# Nanobody replacements at the surface of a spider mite cystatin

The target is a cystatin domain-containing protein from the two-spotted spider mite, Tetranychus urticae.

Target sequence: MKFLMIAVCLFGAAWSAVPFEPIEGAWSSNSVDDPLVAELAAKGLDYENRYGNSFYYKKLITIKEARIQAAKPYGVNHEVKLLIGQTDCAKWNVNATSCEVSPNAIPELCTYVTWVSPDLHWRELTQASCESAE

Starting nanobody (VHH): QVQLQESGGGLVQAGGSLRLSCAASGSTSSIYTYGWYRQAPGKQRELVAAIYRSGLILYANSVKGRFTISRDNAANTVYLQMNSLKPEDTAVYYCNVITLDSSGRTSEYWGQGTQVTVSS

This is the structural model for those sequences.
Amino acid sequence: MKFLMIAVCLFGAAWSAVPFEPIEGAWSSNSVDDPLVAELAAKGLDYENRYGNSFYYKKLITIKEARIQAAKPYGVNHEVKLLIGQTDCAKWNVNATSCEVSPNAIPELCTYVTWVSPDLHWRELTQASCESAE
Amino acid sequence: QVQLQESGGGLVQAGGSLRLSCAASGSTSSIYTYGWYRQAPGKQRELVAAIYRSGLILYANSVKGRFTISRDNAANTVYLQMNSLKPEDTAVYYCNVITLDSSGRTSEYWGQGTQVTVSS
């Protein structure tokens, strides 16, 4: 069966748009001011600074979006979308956290998904991706 | 500090209904989740339903469509409406609250539990 209208139609199901239905609940909006979102943004930024390809330290500019989803078999997935910017400081510099975002940096929009247990204690980053923000 | 007061348990025939309530008092402004757990004899405690600050609701598959969690934020109270009860629902039901403060510190609080017994 062909789902041609799924790519742009609300009534059709895109071949690639169904994965959240068979696995977990639907994504819903969350407040960027949610106190857990701030912590998960910090976790995503730390991951980026530890494992990303840049020699330079990156800092959060702002949290653009937050979403939340029931996870299988339990807990929730949190998605945060961060606008981040590169500094001129090497990321292993002891003073890197006090450096400013370079005025010439092109910001990146980074998406991090973290699974969080029902008691909020366990938090596992499960997806991370960045793209240039124009 | 959060104190939890549960009510509403008891004995009911299969197919019947019960409504559990749990009132939270104390430092309630930092409540992030309300939850209901249950533990049957010889079994592990399991999540029944939870409601998050965002309004996201979770249900165990075994209760979906029969149980409804809700809350009254002004009263700091969470409810569990249990319909179409089965003998397998017999357990001690526990209210659970998790707080998250502005410094990121979490704390977990449990009620003392209320017995629900479903007879055939």

The site on the target brings together a helix bearing Pro35, Leu36 and Glu39, preceded by Asp34; a strand surface including Ile68, Gln69, Ala70 and Val76; and a loop carrying Pro118, Asp119 and Leu120. Much of it is nonpolar, with a few acidic groups. Numbering is sequential along each chain and follows no antibody scheme.

All structures and binding outcomes here come from computation rather than experiment. Each variant is built on, and compared with, the best design so far, called the template.

## 1. Y52Q and E108P

The binder's Tyr52, in CDR2, rests on target Val76, while its Glu108, in CDR3, lies near the like-charged target Asp119. Carrying Y52Q and E108P, the binder is predicted to bind less well than the template.

Gln52 only grazes target Val76, Pro118 and Leu120, and Pro108 has no steady partner. Losing the aromatic ring may outweigh any relief of repulsion, though proline could also distort CDR3.

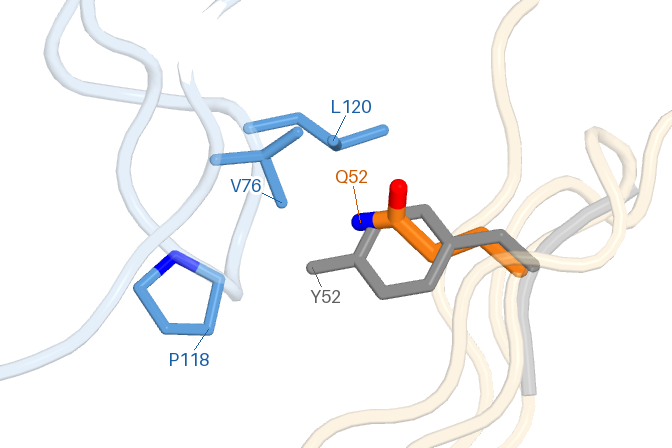
Y52Q beside target Val76, Pro118 and Leu120, with the old side chain gray, the new one orange and target residues blue. Dashes in these pictures mark polar contacts in a single prediction; the text follows the consensus of the predictions, so the two can differ.

## 2. L56T and I98L

Leu56 in CDR2 covers target Ile68 and Val76, and Ile98 in CDR3 meets target Asp119 and Leu120. Introduced together, L56T and I98L severely compromise the predicted affinity.

The variant has no reliable placement on the target. Threonine may be too short and polar for the strand surface, but the two effects cannot be separated.

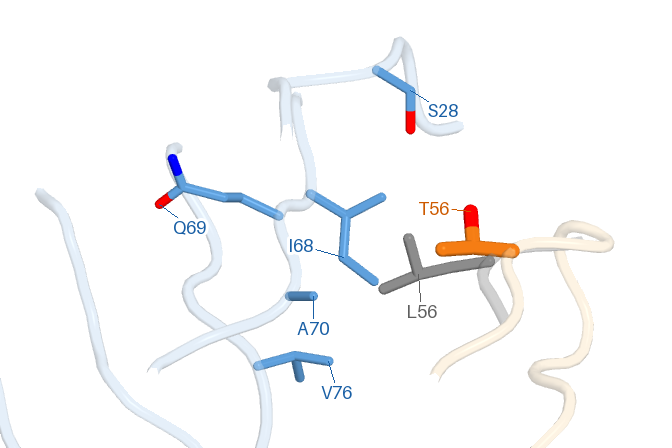
L56T, superposed on the template's pose, near target Ile68, Gln69, Ala70 and Val76.

## 3. S54L

Ser54 in CDR2 just brushes target Asn30 and Ile68. Compared with the template, S54L is predicted to reduce affinity sharply.

No convincing complex emerges. Despite its light contact, this position matters, perhaps because leucine has too little room or because serine supports the CDR2 turn.

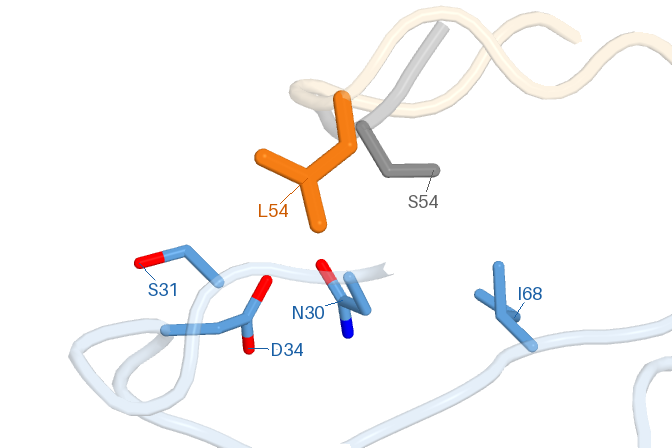
S54L, overlaid on the template's pose, with target Asn30, Ser31, Asp34 and Ile68.

## 4. Y32M and S103K

Tyr32 in CDR1 hydrogen-bonds to target Asp34 and also lies against Pro35, Leu36 and Leu120; Ser103 in CDR3 skims target Glu39. With Y32M and S103K, the complex is expected to form far less readily.

The binding geometry becomes uncertain. Methionine offers neither the ring nor the hydroxyl, making Y32M the likelier cause, although it is not tested alone.

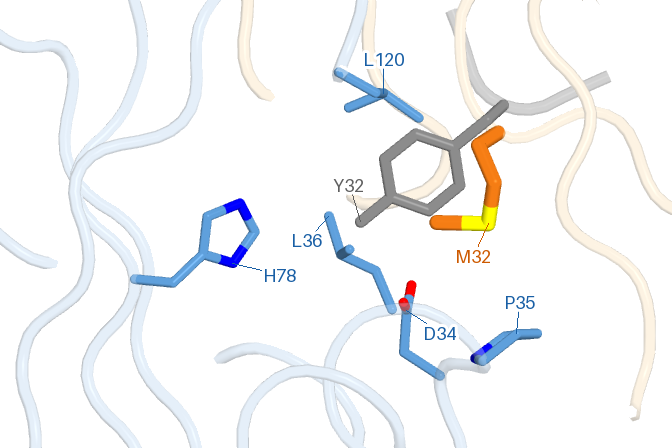
Y32M among target Asp34, Pro35, Leu36, His78 and Leu120.

## 5. Y52L and L56G

The binder's Tyr52 and Leu56 share target Val76, and Leu56 also reaches target Ile68. For the variant carrying Y52L and L56G, modelled association is strongly disfavored relative to the template.

There is no dependable pose to inspect. Both replacements remove nonpolar bulk, which probably leaves the target's strands poorly covered, and glycine may loosen the loop.

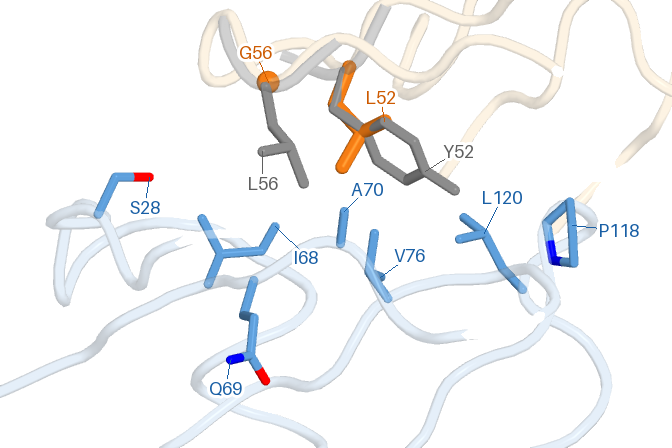
L56G and Y52L, placed in the template's pose, facing target Ile68, Ala70, Val76 and Leu120.

## 6. L56I and I98L

Here the binder's Leu56, on target Ile68 and Val76, and its Ile98, on target Asp119 and Leu120, each become their isomer. Carrying L56I and I98L, the binder shows impaired predicted binding.

Ile56 keeps target Ile68 but trades Val76 for Gln69 and Ala70, while Leu98 retains the old partners. Since size and hydrophobicity hardly change, side-chain branching at one or both positions is the likely issue.

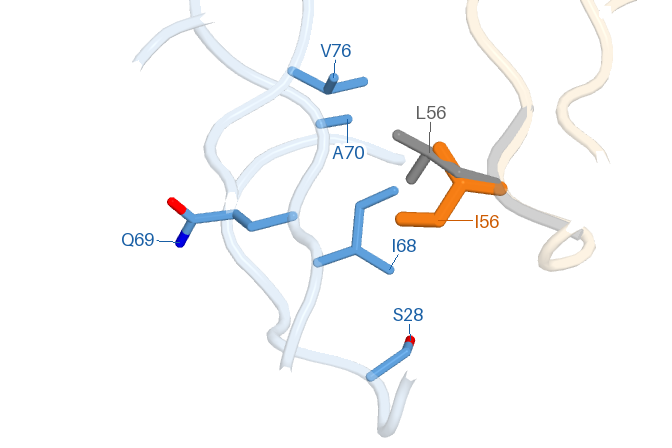
L56I near target Ile68, Gln69, Ala70 and Val76, with the template fitted onto the variant's pose.

## 7. Y52K and L58Y

In CDR2, Tyr52 contacts target Val76, and Leu58 lies over target Ala70, Gly75 and Val76. Introducing Y52K and L58Y gives a computed affinity that is greatly weakened.

The binder cannot be positioned with confidence. A charge on a nonpolar patch and a bulkier ring beside it could each be responsible.

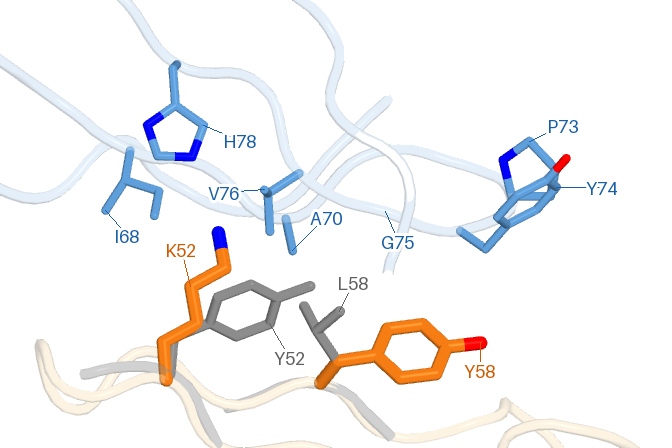
Y52K and L58Y, superposed on the template's pose, by target Ile68, Ala70, Gly75 and Val76.

## 8. L100V

Leu100 in CDR3 leans on Pro35 and Leu36 of the target helix. L100V is predicted to roughly preserve affinity, and the template is kept.

Val100 holds target Pro35 but no longer reaches Leu36. The binder's Glu108 also ceases to sit near target Asp119, so a small loss and a small relief may cancel.

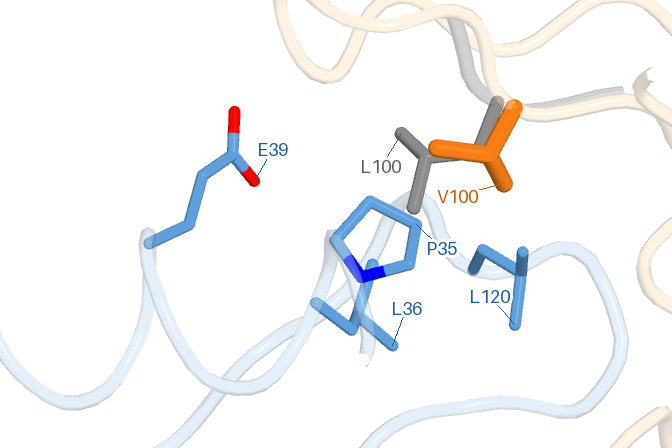
L100V with target Pro35, Leu36, Glu39 and Leu120.

## 9. R105Y

Arg105 in CDR3 makes only glancing contact with target Glu39. With R105Y, the modelled complex forms about as readily as the template's.

Tyr105 finds no lasting partner. Although arginine and glutamate carry opposite charges, this marginal pairing apparently contributes little.

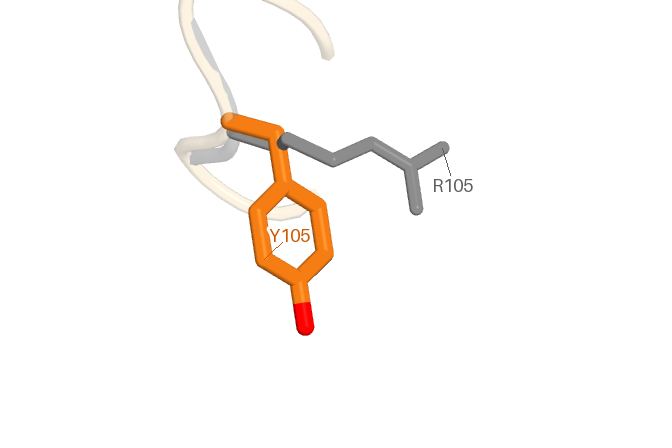
R105Y, with no target residue near enough to draw.

## 10. S103F

The binder's Ser103 sits at the fringe of the interface, just reaching target Glu39. For the variant carrying S103F, predicted association is on par with the template.

Phe103 touches that glutamate just as lightly, so the ring probably stays exposed. A hydrogen bond appears between binder Thr106 and target His121, without evident benefit.

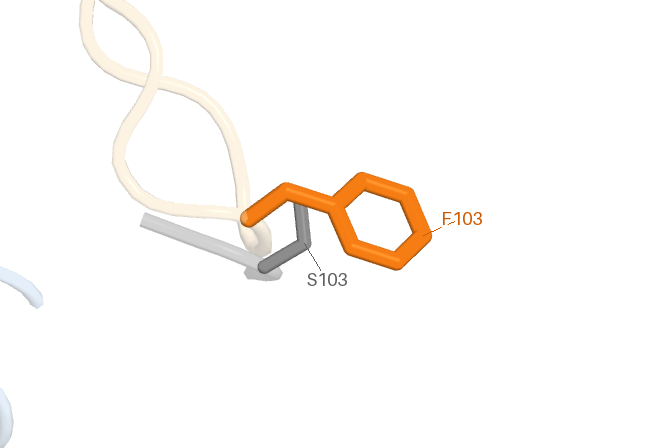
S103F, with the target too distant to appear.

## 11. S103G

The same binder serine, with its faint contact to target Glu39, now loses its side chain. Carrying S103G, the binder is essentially unchanged in computed binding.

Gly103 still skims the glutamate, and the bond from binder Thr106 to target His121 appears again. Tolerance of both glycine and phenylalanine suggests that size matters little here.

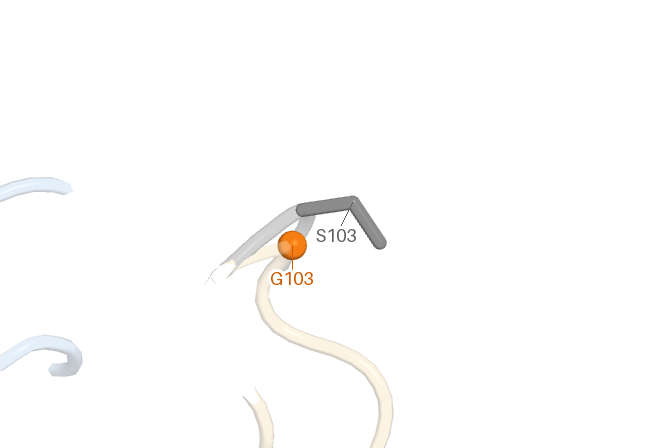
S103G, with no target residue in drawing range.

## 12. R53A and L58P

In CDR2, Arg53 lies against target Pro35, and Leu58 against target Ala70, Gly75 and Val76. Introduced into the binder, R53A and L58P give a much poorer predicted affinity.

No trustworthy arrangement is found. Proline removes a backbone NH and may disturb the strand leaving CDR2, though trimming the arginine could contribute.

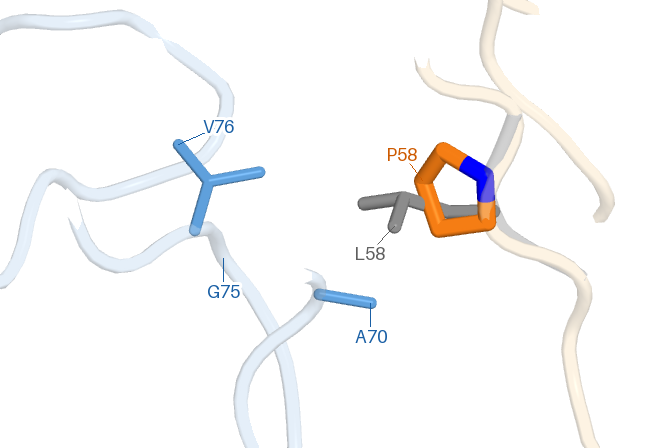
L58P, overlaid on the template's pose, beside target Ala70, Gly75 and Val76.

## 13. I98L and L100F

In CDR3, Ile98 touches target Asp119 and Leu120, and Leu100 touches target Pro35 and Leu36. Together, I98L and L100F are predicted to leave affinity about where it was.

Leu98 keeps the same partners, and Phe100 extends its reach to target Glu39 and Leu120, while binder Arg53 leaves target Pro35. There seems to be room for a ring, but the broader contact brings no clear gain in this pairing.

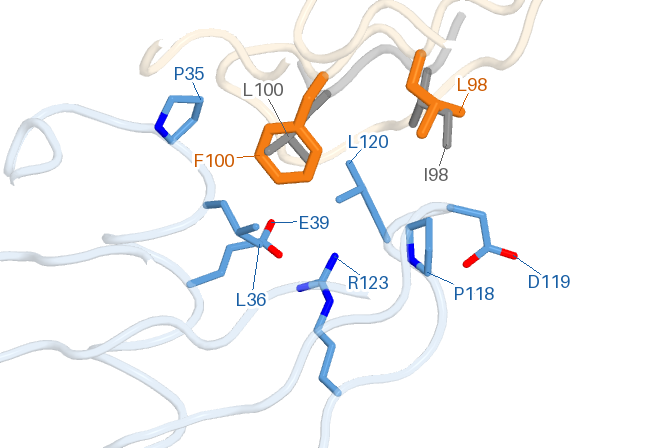
L100F and I98L with target Pro35, Leu36, Glu39, Asp119 and Leu120.

## 14. Y52K

The binder's Tyr52, seated on target Val76, is now replaced alone. With Y52K, the complex is expected to form much less readily.

Again no pose is credible, so lysine is damaging even without the L58Y of variant 7. The probable reason is the cost of burying a charge where an aromatic ring covered nonpolar surface.

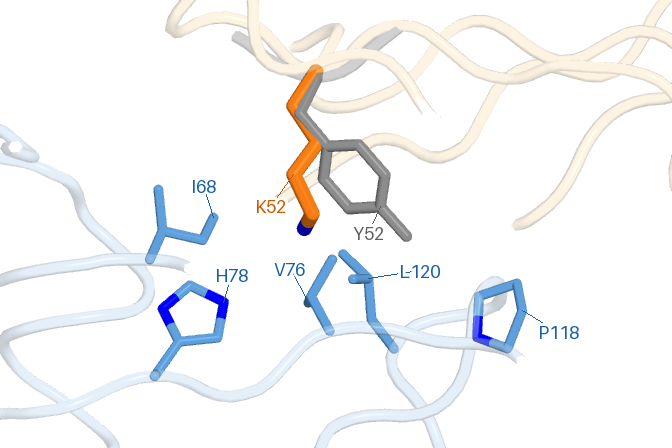
Y52K, placed in the template's pose, near target Ile68, Val76, His78, Pro118 and Leu120.

## 15. I98V

The binder's Ile98 lies against the target loop at Asp119 and Leu120. For the variant carrying I98V, modelled association is favored over the template, and it becomes the new template.

Val98 keeps both contacts, and binder Leu56 gains target Gln69. Valine retains the beta branch with one carbon fewer, which may let the binder settle more comfortably against the target.

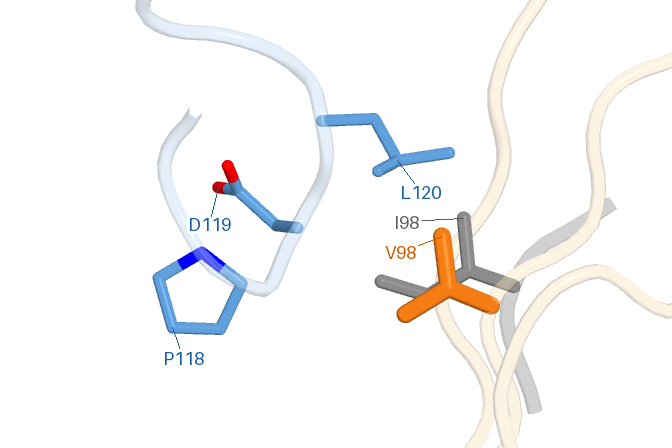
I98V against target Pro118, Asp119 and Leu120.

## 16. L56I and L100I

The binder's Leu56 now spans target Ile68, Gln69 and Val76, while its Leu100 meets target Pro35 and Leu36. Carrying L56I and L100I, the binder is predicted to bind more weakly than the Val98 template, which stays.

Ile100 keeps the helix contacts, but Ile56 shifts to target Ile68 and Ala70. Together with variant 6, this suggests that beta branching fits poorly at binder position 56, although L56I is never isolated.

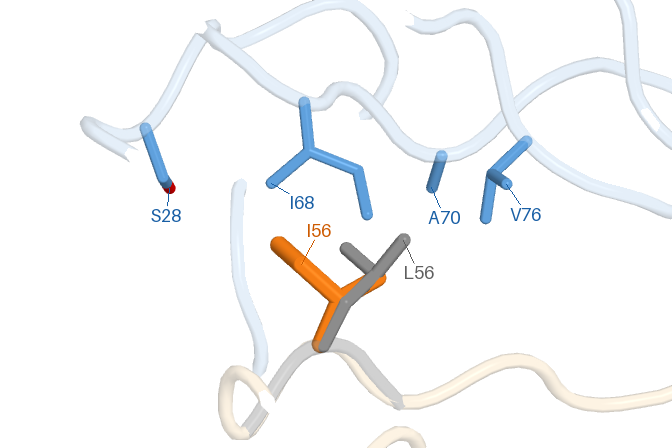
L56I near target Ser28, Ile68, Ala70 and Val76, with the template fitted onto the variant's pose.

## 17. L100I and D101T

In CDR3, Leu100 rests on target Pro35 and Leu36, whereas its neighbor Asp101 has no stable target contact. Introducing L100I and D101T improves the computed affinity, and both join Val98 in the template.

Ile100 adds target Leu120 to its helix contacts, and Thr101 lightly touches target Pro35. Bridging helix and loop may help, as may removing a negative charge near an acidic site; neither replacement can take sole credit.

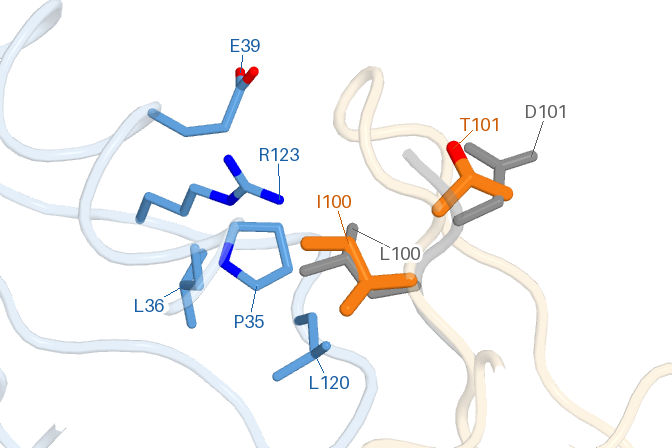
L100I and D101T with target Pro35, Leu36, Glu39, Leu120 and Arg123.

## 18. S30N

The binder's Ser30, in CDR1, makes no persistent contact with the target. S30N is predicted to keep affinity near that of the template and is not carried forward.

The new asparagine is equally unengaged, which fits a polar position outside the interface.

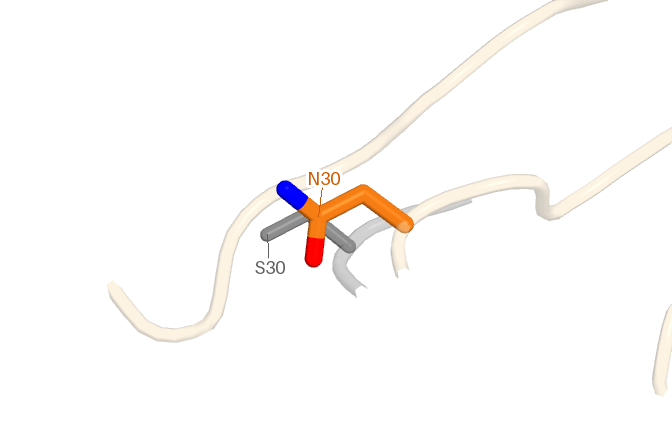
S30N, with no target residue close enough to show.

## What this target wants from a binder

The best design overall is variant 17, carrying I98V, L100I and D101T. It is predicted to bind far better than the starting nanobody, with moderate confidence in the modelled interface.

Final sequence: QVQLQESGGGLVQAGGSLRLSCAASGSTSSIYTYGWYRQAPGKQRELVAAIYRSGLILYANSVKGRFTISRDNAANTVYLQMNSLKPEDTAVYYCNVVTITSSGRTSEYWGQGTQVTVSS

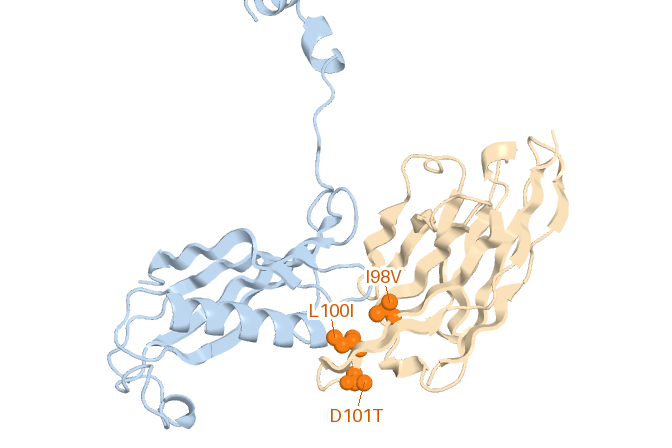
The final complex, with the target pale blue, the binder pale orange and the side chains changed by I98V, L100I and D101T as orange spheres.

The predictions favor a closely fitted, mostly nonpolar binding face. In CDR1, Tyr32 supplies a hydrogen bond to target Asp34 and a ring against Leu36 and Leu120. In CDR2, they favor an aromatic Tyr52 on target Val76, Leu56 on target Ile68 and Gln69, and Leu58 on target Ala70, though the evidence for Tyr32 and both leucines comes only from paired replacements.

In CDR3, compact branched side chains fare best: Val98 on target Asp119 and Leu120, and Ile100 across target Pro35, Leu36 and Leu120, accompanied by the binder's neutral Thr101. Binder Thr106 also meets target Leu120, and binder Glu108 remains tolerated near target Asp119. Binder positions 30, 103 and 105 accept the replacements tried but offer no gain.

The clearest things to avoid in the binder are lysine at 52 and a bulky leucine at 54. With less certainty, the predictions also argue against removing the tyrosine at 32, shortening or beta-branching the side chain at 56, and placing proline or tyrosine at 58.